The target is a DUF3775 domain-containing protein from Paracoccus: MLHVTADKIAFVILLAREADSAHGNAARAELREFLDGLNADELAGLVAIMWVGRETFLPDELSEAFETAQAERGERPGDYLTAEPQLADFLEVGLAALGLSPEDEADRIQHPV

The starting binder is a nanobody, numbered sequentially along its chain: QVQLQESGGGLVQAGGSLRLSCAVSGSVFSRIATDWYRQAPGKQRELVASLNRYGTATYADSVKGRFTITRDNAKNTVYLQMNSLKPEDTAVYYCHALARLSDAGGTIGWYWGQGTQVTVSS

A model of the two together, with the target as the first chain:
């Protein structure tokens, strides 16, 4: 269970890639604002997927990664996420390792059956 | 109570070596991962090296072949061996850890150290 929808994950990936560009200040601000609007479970879900992509956790350890992300006590998860310069890459690798695709999940939402 | 303490920073000439340590105070039940980040003035924090609980290490391209991350389980300490240091390596180095502690309930959490300054003179 991801705890965050695929369309939200895809949007974070998009903004993080734009934020890494030489002219990415607006995208970085938008990324922070979007993350600030997510609930705690959604943020922990993003962190857990990122950790799978970093190989901090294995794909079958996603539930432990999520539980660990929920244990945060001082740093806002949104601040942690925006401070990761490889956020987009890690989220994409994490989704792939979990057998998911943000493109396929976004298409599914946009074309309901 | 969990605290991470970095040590081993300092001033070194280019081409020199330093070993940073990240010690966890308190009894650690299991170690999930330990990372080293660095931040130079006016720059974003960057991931330098990561070591997971299976012993898999990863490195930023800028430090591959020069830096080595290792763990001493008996001392609850992770090390960053930094060889062939360059002026561009000058930064505050931060330890970041995910750990389950031996305290009541086996608390899981993530923790930052306060940082240690590394200065490489040309």
């Amino acid at each position: 269970m991801l705890h965050v929808t695929a369309d939200k994950i895809a949007f974070v990936i998009l903004l993080a890639r734009e934020a890494d560009s030489a002219h990415g200040n607006a995208a970085r601000a938008e990324l922070r604002e979007f993350l600030d609007g997510l609930n705690a479970d959604e943020l922990a879900g993003l962190v857990a997927i990122m950790w799978v992509g970093r190989e901090t956790f294995l794909p079958d350890e996603l539930s432990e990664a999520f539980e660990t992300a929920q244990a945060e006590r001082g740093e806002r998860p949104g601040d942690y996420l925006t401070a990761e310069p490889q956020l987009a890459d890690f989220l994409e690798v994490g989704l792939a390792a979990l057998g998911l695709s943000p493109e396929d999940e976004a298409d599914r939402i946009q074309h309901p059956v | 109570q969990v605290q991470l303490q970095e040590s081993g920073g300092g001033l070194v000439q280019a081409g020199g070596s330093l070993r940073l340590s990240c010690a966890v105070s308190g009894s650690v039940f299991s170690r999930i991962a330990t990372d080293w980040y660095r931040q130079a003035p006016g720059k974003q924090r960057e991931l330098v090296a990561s070591l997971n609980r299976y012993g898999t290490a990863t490195y930023a391209d800028s430090v591959k072949g020069r830096f080595t991350i290792t763990r001493d389980n008996a001392k609850n300490t992770v090390y960053l061996q930094m060889n062939s240091l360059k002026p561009e390596d000058t930064a505050v180095y931060y330890c970041h850890a995910l750990a389950r502690l031996s305290d009541a309930g086996g608390t899981i959490g993530w923790y930052w150290g306060q940082g240690t300054q590394v200065t490489v003179s040309s």

All structures and outcomes here are computed predictions, untested by experiment.

Would leucine in place of the binder's Ile32, aspartate in place of Tyr54, lysine in place of Arg100 and lysine in place of Ile108 tighten or loosen the grip on the target? Loosen it greatly, the prediction says. No reliable pose emerges. Tyr54 in CDR2 had hydrogen-bonded to the target's Glu61, which aspartate may repel, and Ile108 in CDR3 had rested on the target's Thr68. The starting design stays.

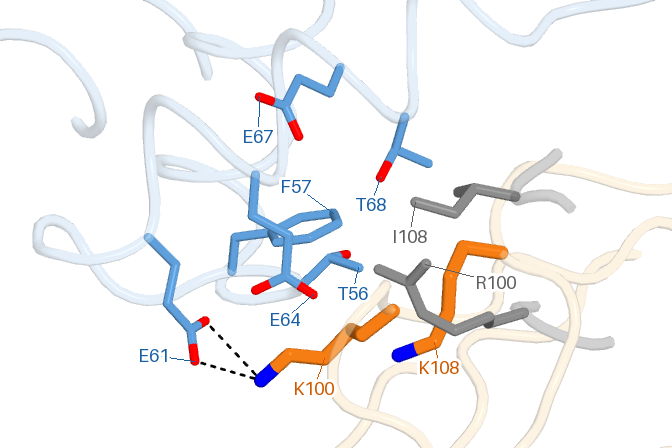
Lysines at binder positions 100 and 108 near the target's Glu64 and Thr68, with old side chains gray, new ones orange and target residues blue. Here and below, any dashes link polar atoms that lie close in one sampled model; the text counts only contacts that most of the models share.

Do lysine in place of Arg53, tryptophan in place of Ile108, tyrosine in place of Gly109 and valine in place of Trp110 cost us anything in binding? No, predicted binding gains greatly. The pose shifts, and Trp108 takes over the target's Trp51 and Tyr80 from the old Trp110, while hydrogen-bonding to the backbone of the target's Thr68, Ala69 and Glu75. Val110 lies against the target's Glu75 and Tyr80, and Tyr109 against its Gly74. Lys53 in CDR2 keeps a salt bridge to the target's Glu64 but not Glu61. The relocated ring plausibly matters most, though it is not tested alone. This becomes the best design so far.

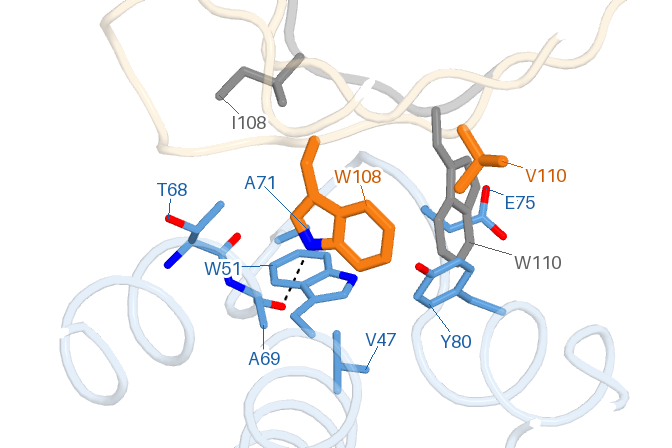
Tryptophan at binder position 108 and valine at 110, with the target's Trp51, Glu75 and Tyr80.

Are glutamine in place of Thr58, alanine in place of Gly106, histidine in place of Thr107 and valine in place of Tyr109 likely to harm binding? Yes, likely very harmful. Gln58 in CDR2 adds a hydrogen bond to the target's Glu55, but Val109 no longer reaches the target's Gly74, and packing on its Thr68 and Tyr80 thins elsewhere. These losses may outweigh the new bond.

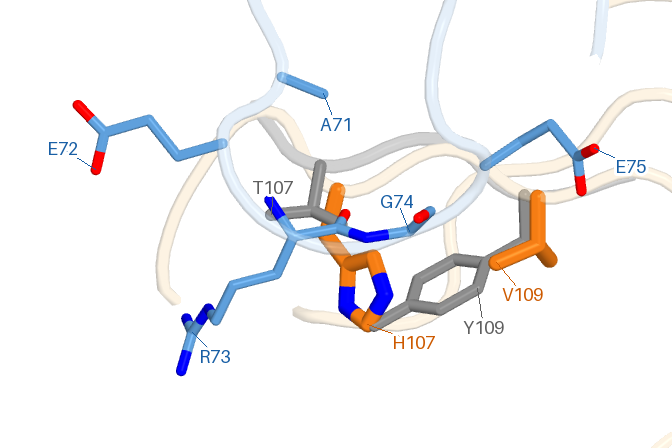
Histidine at binder position 107 and valine at 109, beside the target's Ala71 to Glu75.

Does the binder bind better with glutamate in place of Asn52, asparagine in place of Gly105, arginine in place of Gly106 and arginine in place of Val110? No, it is predicted to bind far worse. The complex cannot be modelled with confidence. Glutamate in CDR2 may be unwelcome near the target's Glu55, and arginine may crowd the spot where Val110 met the target's Tyr80.

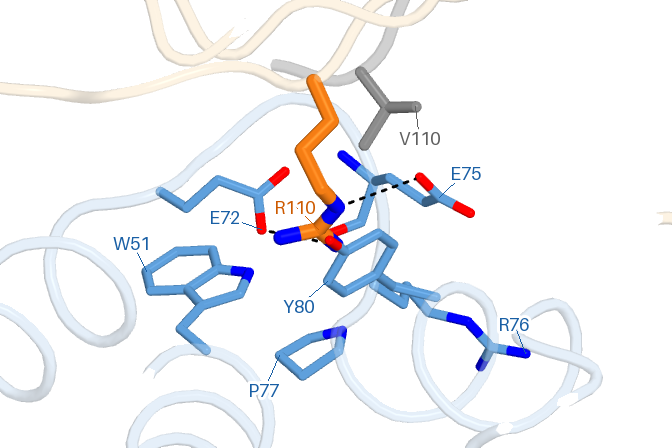
Arginine at binder position 110, with the target's Glu75 and Tyr80.

With arginine in place of Lys53 and threonine in place of Trp108, does the binder hold on as well as before? No, its modelled hold is much weaker. The pose moves and Arg53 regains the target's Glu61, but Thr108 packs only against the target's Thr68. Threonine is probably too small to span the surface the ring covered.

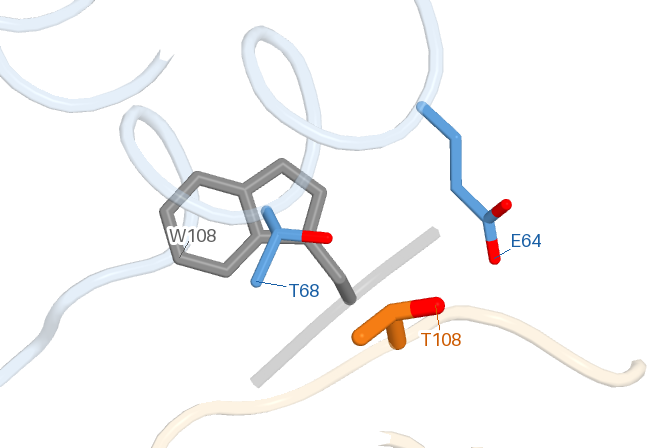
Threonine at binder position 108, with the target's Glu64 and Thr68.

Would threonine in place of Trp108 and phenylalanine in place of Val110 tighten or loosen the grip? Loosen it sharply, by prediction. In a shifted pose, Phe110 meets the target's Trp51 and Glu72, much as the original Trp110 did, while Thr108 lacks the backbone hydrogen bonds of Trp108. A ring at 110 apparently cannot stand in for one at 108.

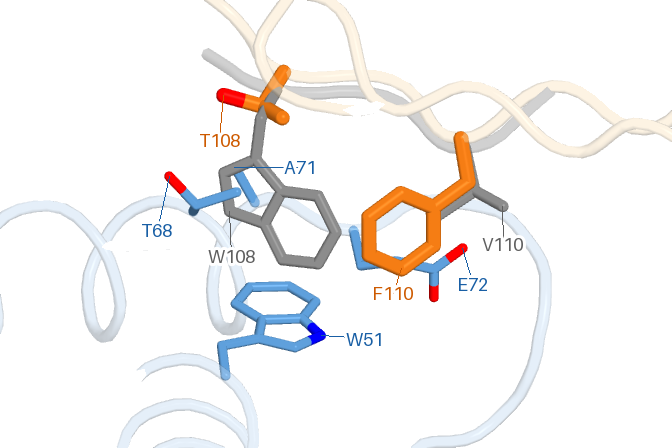
Threonine at binder position 108 and phenylalanine at 110, with the target's Trp51, Thr68 and Glu72.

Do glutamate in place of Asn52, tryptophan in place of Tyr54, phenylalanine in place of Leu98 and tyrosine in place of Arg100 cost us anything? Yes, much predicted binding is lost. No dependable pose remains. Leu98 in CDR3 had fitted against the target's Trp51 and Tyr80, and Arg100 against its Thr68. Bulky rings may not fit there, though Glu52 is again a suspect.

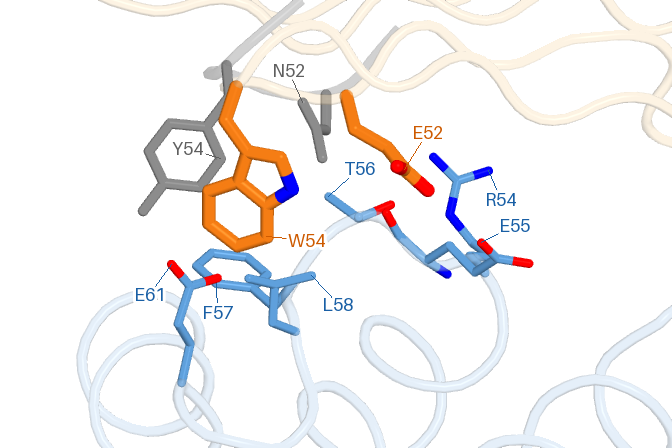
Tryptophan at binder position 54 and glutamate at 52, near the target's Glu55, Thr56 and Glu61.

Are glutamate in place of Asp35 and methionine in place of Leu98 likely to be harmful? Yes, the expected harm is large. Neither mutation changes charge, yet the binder finds no convincing placement. Asp35 in CDR1 had formed a salt bridge with the target's Arg54. Side-chain length or shape may matter here, but the two mutations cannot be separated.

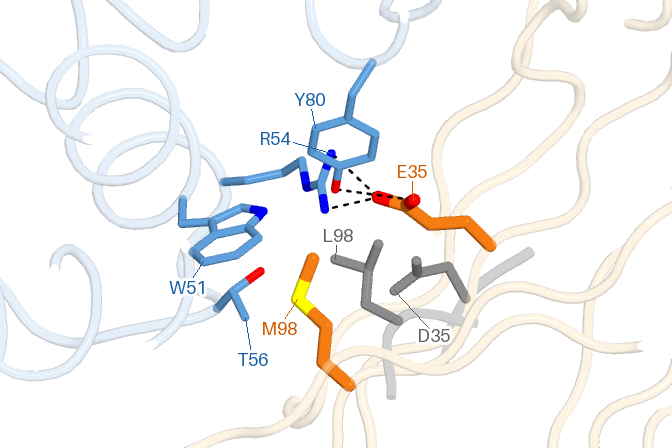
Methionine at binder position 98 and glutamate at 35, with the target's Trp51, Arg54 and Tyr80.

Is binding better with valine in place of Ile32, methionine in place of Asp35, leucine in place of Tyr54 and arginine in place of Thr107? No, it is computed to be far worse. Again the pose is uncertain. Methionine has no charge to offer the target's Arg54, and leucine no hydroxyl for its Glu61, so lost polar pairings are a likely cause.

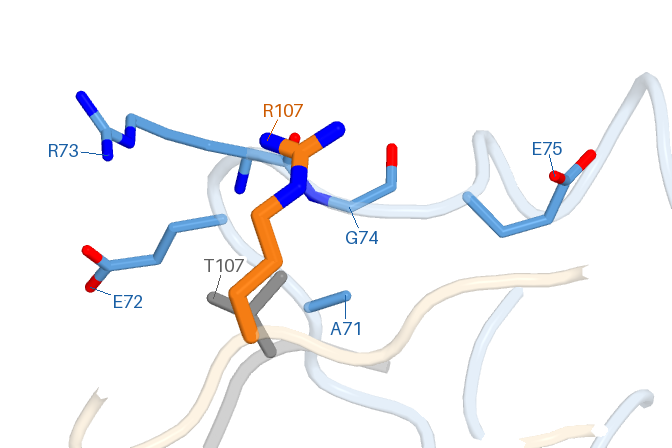
Arginine at binder position 107, beside the target's Ala71 to Glu75.

Does a variant with threonine in place of Ile32, aspartate in place of Lys53, leucine in place of Tyr54 and isoleucine in place of Thr107 hold on as well? No, far less well in the prediction. No trustworthy pose appears. Aspartate puts a negative charge where lysine paired with the target's Glu64, and threonine offers the target's Phe57 less nonpolar surface than Ile32 in CDR1 did. Either could contribute.

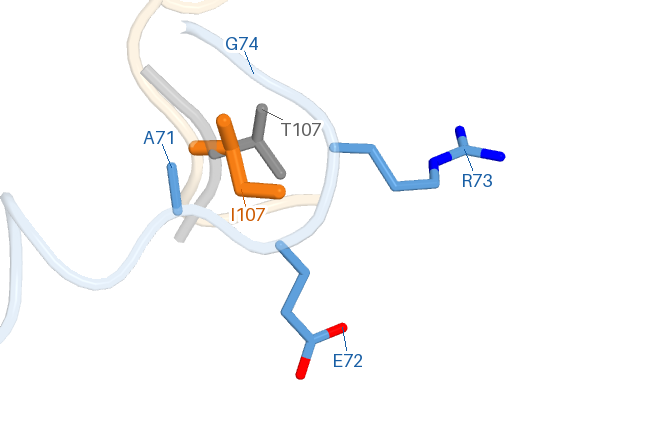
Isoleucine at binder position 107, beside the target's Ala71 to Gly74.

Would leucine in place of Arg31 and serine in place of Thr107 tighten or loosen the grip? Tighten it, according to the prediction. Position 31 in CDR1 has no lasting target contact either way, and Ser107, like threonine, only grazes the target. Elsewhere, Gly106 gains a backbone hydrogen bond to the target's Glu72, Val110 to its Glu75 and Asn52 to its Glu55. Serine may let CDR3 settle closer, though direct contacts do not explain the gain. Both mutations join the best design so far.

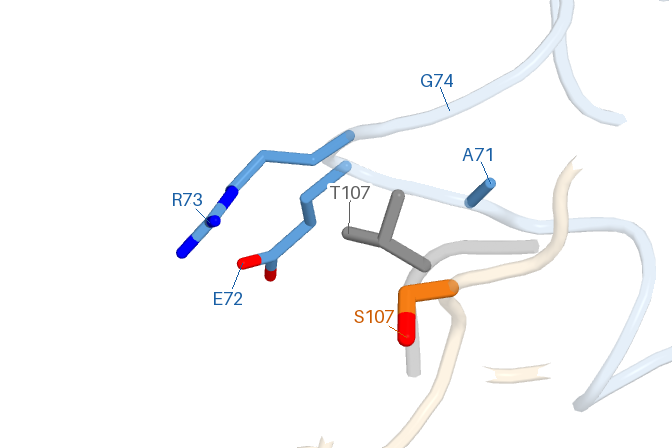
Serine at binder position 107, with the target's Ala71 and Arg73.

Do proline in place of Asn52, arginine in place of Lys53, asparagine in place of Thr58 and threonine in place of Ser107 cost any binding? Yes, the predicted loss is large. Proline cannot donate the hydrogen bond Asn52 made to the target's Glu55 backbone, and Asn58 loses touch with that residue. As the pose shifts, Arg53 trades the target's Glu64 for Glu61, and the binder's Ile32 leaves the target's Phe57.

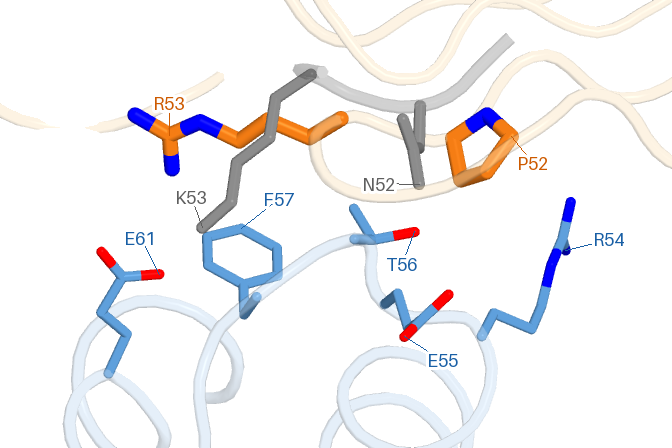
Arginine at binder position 53 and proline at 52, with the target's Glu55, Thr56 and Glu61.

Are lysine in place of Thr58, isoleucine in place of Leu98, glutamine in place of Gly106 and lysine in place of Val110 likely to do harm? Yes, probably a great deal. Lys110 gains a salt bridge to the target's Glu75, but the backbone bonds from positions 108 and 110 to that residue vanish, as does the one from 106 to the target's Glu72. Ile98 keeps only the target's Trp51. The added charge pair seems a poor trade for a closely seated loop.

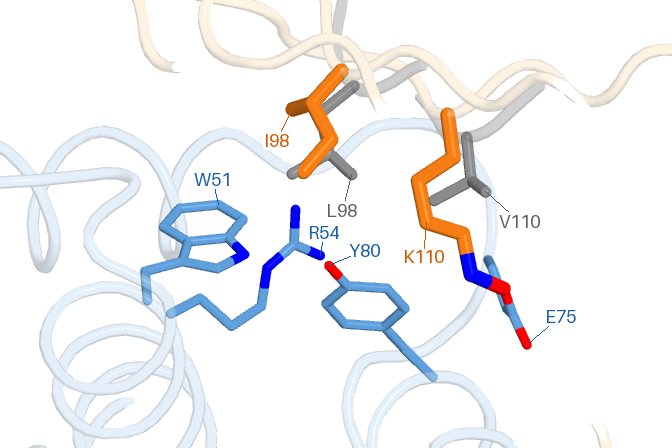
Lysine at binder position 110 and isoleucine at 98, with the target's Trp51, Glu75 and Tyr80.

Does the binder do better with serine in place of Phe29, valine in place of Arg100, serine in place of Trp108 and threonine in place of Val110? No, modelled binding is far worse. Ser108 merely brushes the target's Glu72, giving up the ring's packing and hydrogen bonds. Thr110 keeps the target's Tyr80 but loses Glu75, and Val100 drops arginine's hydrogen bond to the target's Thr68.

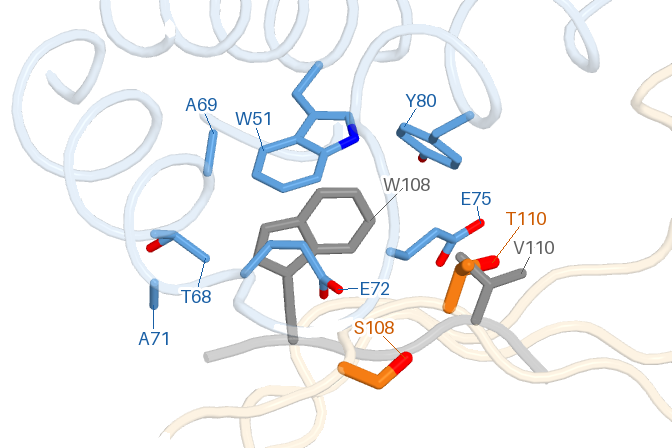
Serine at binder position 108 and threonine at 110, with the target's Trp51, Glu72 and Tyr80.

With serine in place of Phe29, isoleucine in place of Leu98, valine in place of Arg100 and proline in place of Ala104, does the binder still hold on as well? Yes, and the predicted hold is even better. Val100 packs against the target's Thr68, Ile98 stays on its Trp51, and Gly105 gains a backbone bond to its Glu72. Ser29 in CDR1 and Pro104 in CDR3 make no stable target contact, though proline may stiffen the loop. Since Ser29 and Val100 are shared with the previous trial, that loss more likely came from positions 108 and 110. This is now the best design so far.

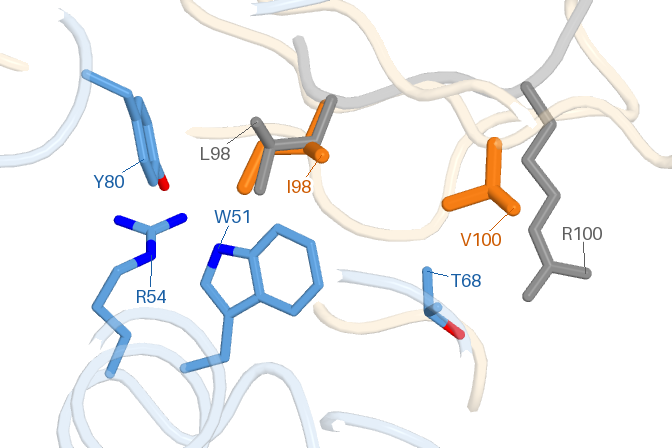
Isoleucine at binder position 98 and valine at 100, with the target's Trp51 and Thr68.

Would phenylalanine in place of Leu31, asparagine in place of Gly106, threonine in place of Ser107 and valine in place of Trp108 tighten or loosen the grip? Loosen it markedly, as modelled. Val108 finds the target's Thr68, Ala71 and Glu72 but leaves Val47, Trp51 and Tyr80, so being nonpolar seems insufficient. Asn106 loses glycine's backbone bonds to the target's Glu72 and Arg73, while positions 31 and 107 change little.

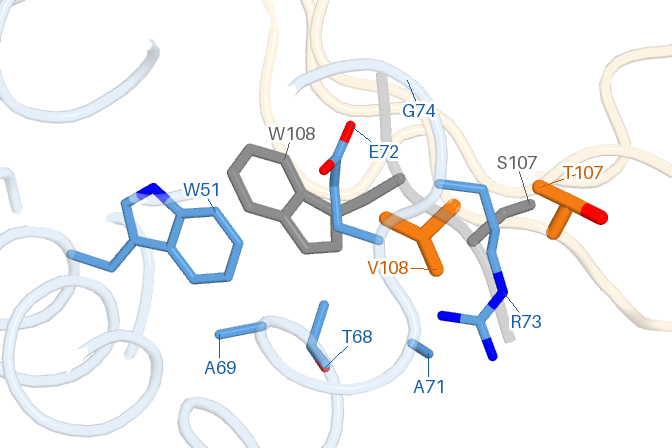
Valine at binder position 108 and threonine at 107, with the target's Trp51, Ala71 and Arg73.

Do threonine in place of Val100, valine in place of Trp108, glycine in place of Tyr109 and aspartate in place of Val110 cost us anything? Yes, predicted binding falls steeply. Val108 again misses the target's Trp51, Thr100 comes off its Thr68, and Gly109 off its Gly74. Asp110 sits near the target's Glu72, where like charges probably repel.

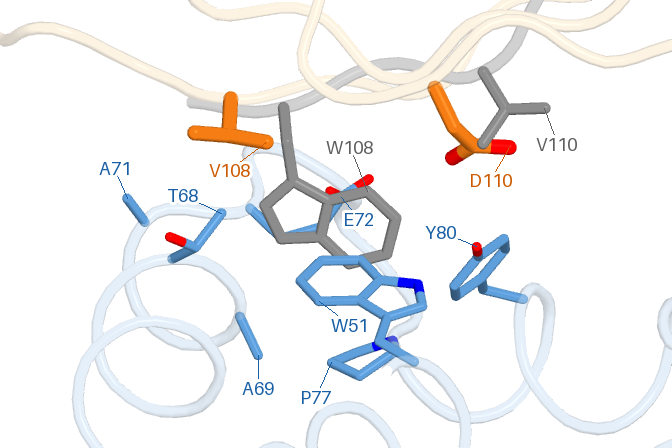
Valine at binder position 108 and aspartate at 110, with the target's Trp51, Glu72 and Tyr80.

Are glutamate in place of Asp35, glycine in place of Ser50, arginine in place of Lys53 and serine in place of Gly105 likely to be harmful? Yes, likely severely. Yet Glu35 keeps the salt bridge to the target's Arg54, Arg53 pairs with its Glu61 and Glu64, and Gly50 gives up only a faint contact. The cost may lie in lost bonds from position 105 to the target's Glu72 backbone and from Asn52 to its Glu55 backbone.

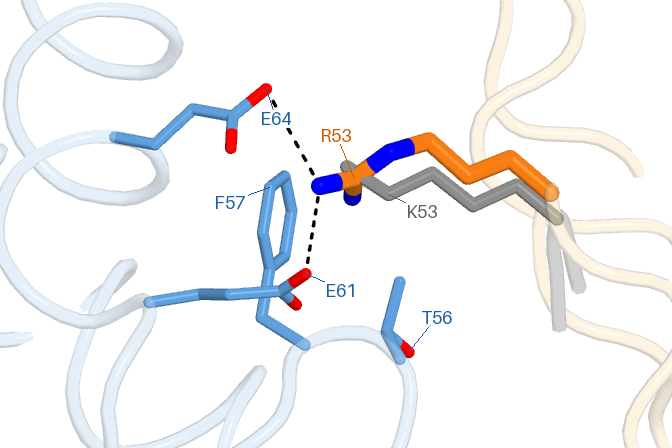
Arginine at binder position 53, with the target's Phe57, Glu61 and Glu64.

Is binding better with asparagine in place of Tyr54, alanine in place of Pro104, leucine in place of Gly105 and phenylalanine in place of Ser107? No, it is predicted to be worse. Asn54 loses tyrosine's packing on the target's Leu58 and its hydrogen bond to Glu61. Positions 105 and 106 lose their backbone bonds to the target's Glu72, which Phe107 resting on the target's Ala71 and Arg73 apparently does not offset.

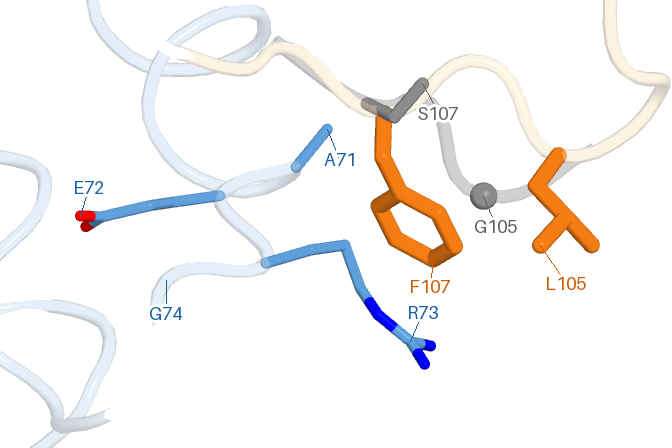
Phenylalanine at binder position 107 and leucine at 105, beside the target's Ala71 to Gly74.

The best design overall, predicted to bind far better than the start, carries Ser29, Leu31, Lys53, Ile98, Val100, Pro104, Ser107, Trp108, Tyr109 and Val110: QVQLQESGGGLVQAGGSLRLSCAVSGSVSSLIATDWYRQAPGKQRELVASLNKYGTATYADSVKGRFTITRDNAKNTVYLQMNSLKPEDTAVYYCHAIAVLSDPGGSWYVYWGQGTQVTVSS

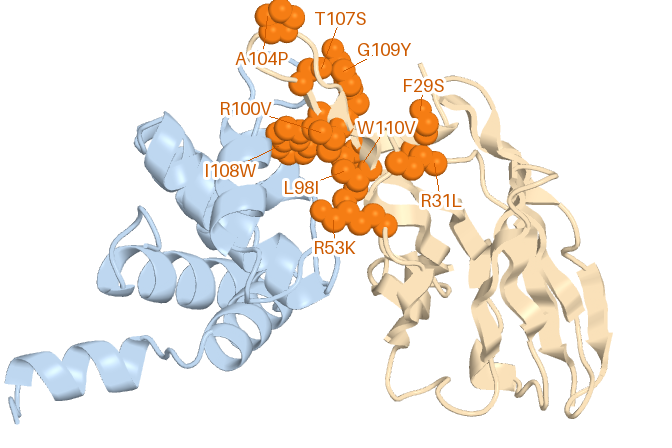
The final complex, target pale blue and binder pale orange, with side chains that differ from the start as orange spheres.

Although no mutation was tested alone, the predictions most consistently favor tryptophan at binder position 108, against the target's Val47, Trp51 and Tyr80. Around it they favor compact nonpolar side chains at 98, 100 and 110, tyrosine at 109, and small residues at 105 to 107, where glycines bond to the target's Glu72 and Arg73 backbone. Outside CDR3, they favor Asp35 for the target's Arg54, Ile32 for its Phe57, Asn52 for its Glu55 backbone, Lys53 for its Glu64, and Tyr54 for its Leu58 and Glu61. They disfavor shrinking 108, charging 110, enlarging the glycines, placing acids at 52 to 54, and gaining salt bridges at the expense of packing and backbone hydrogen bonds.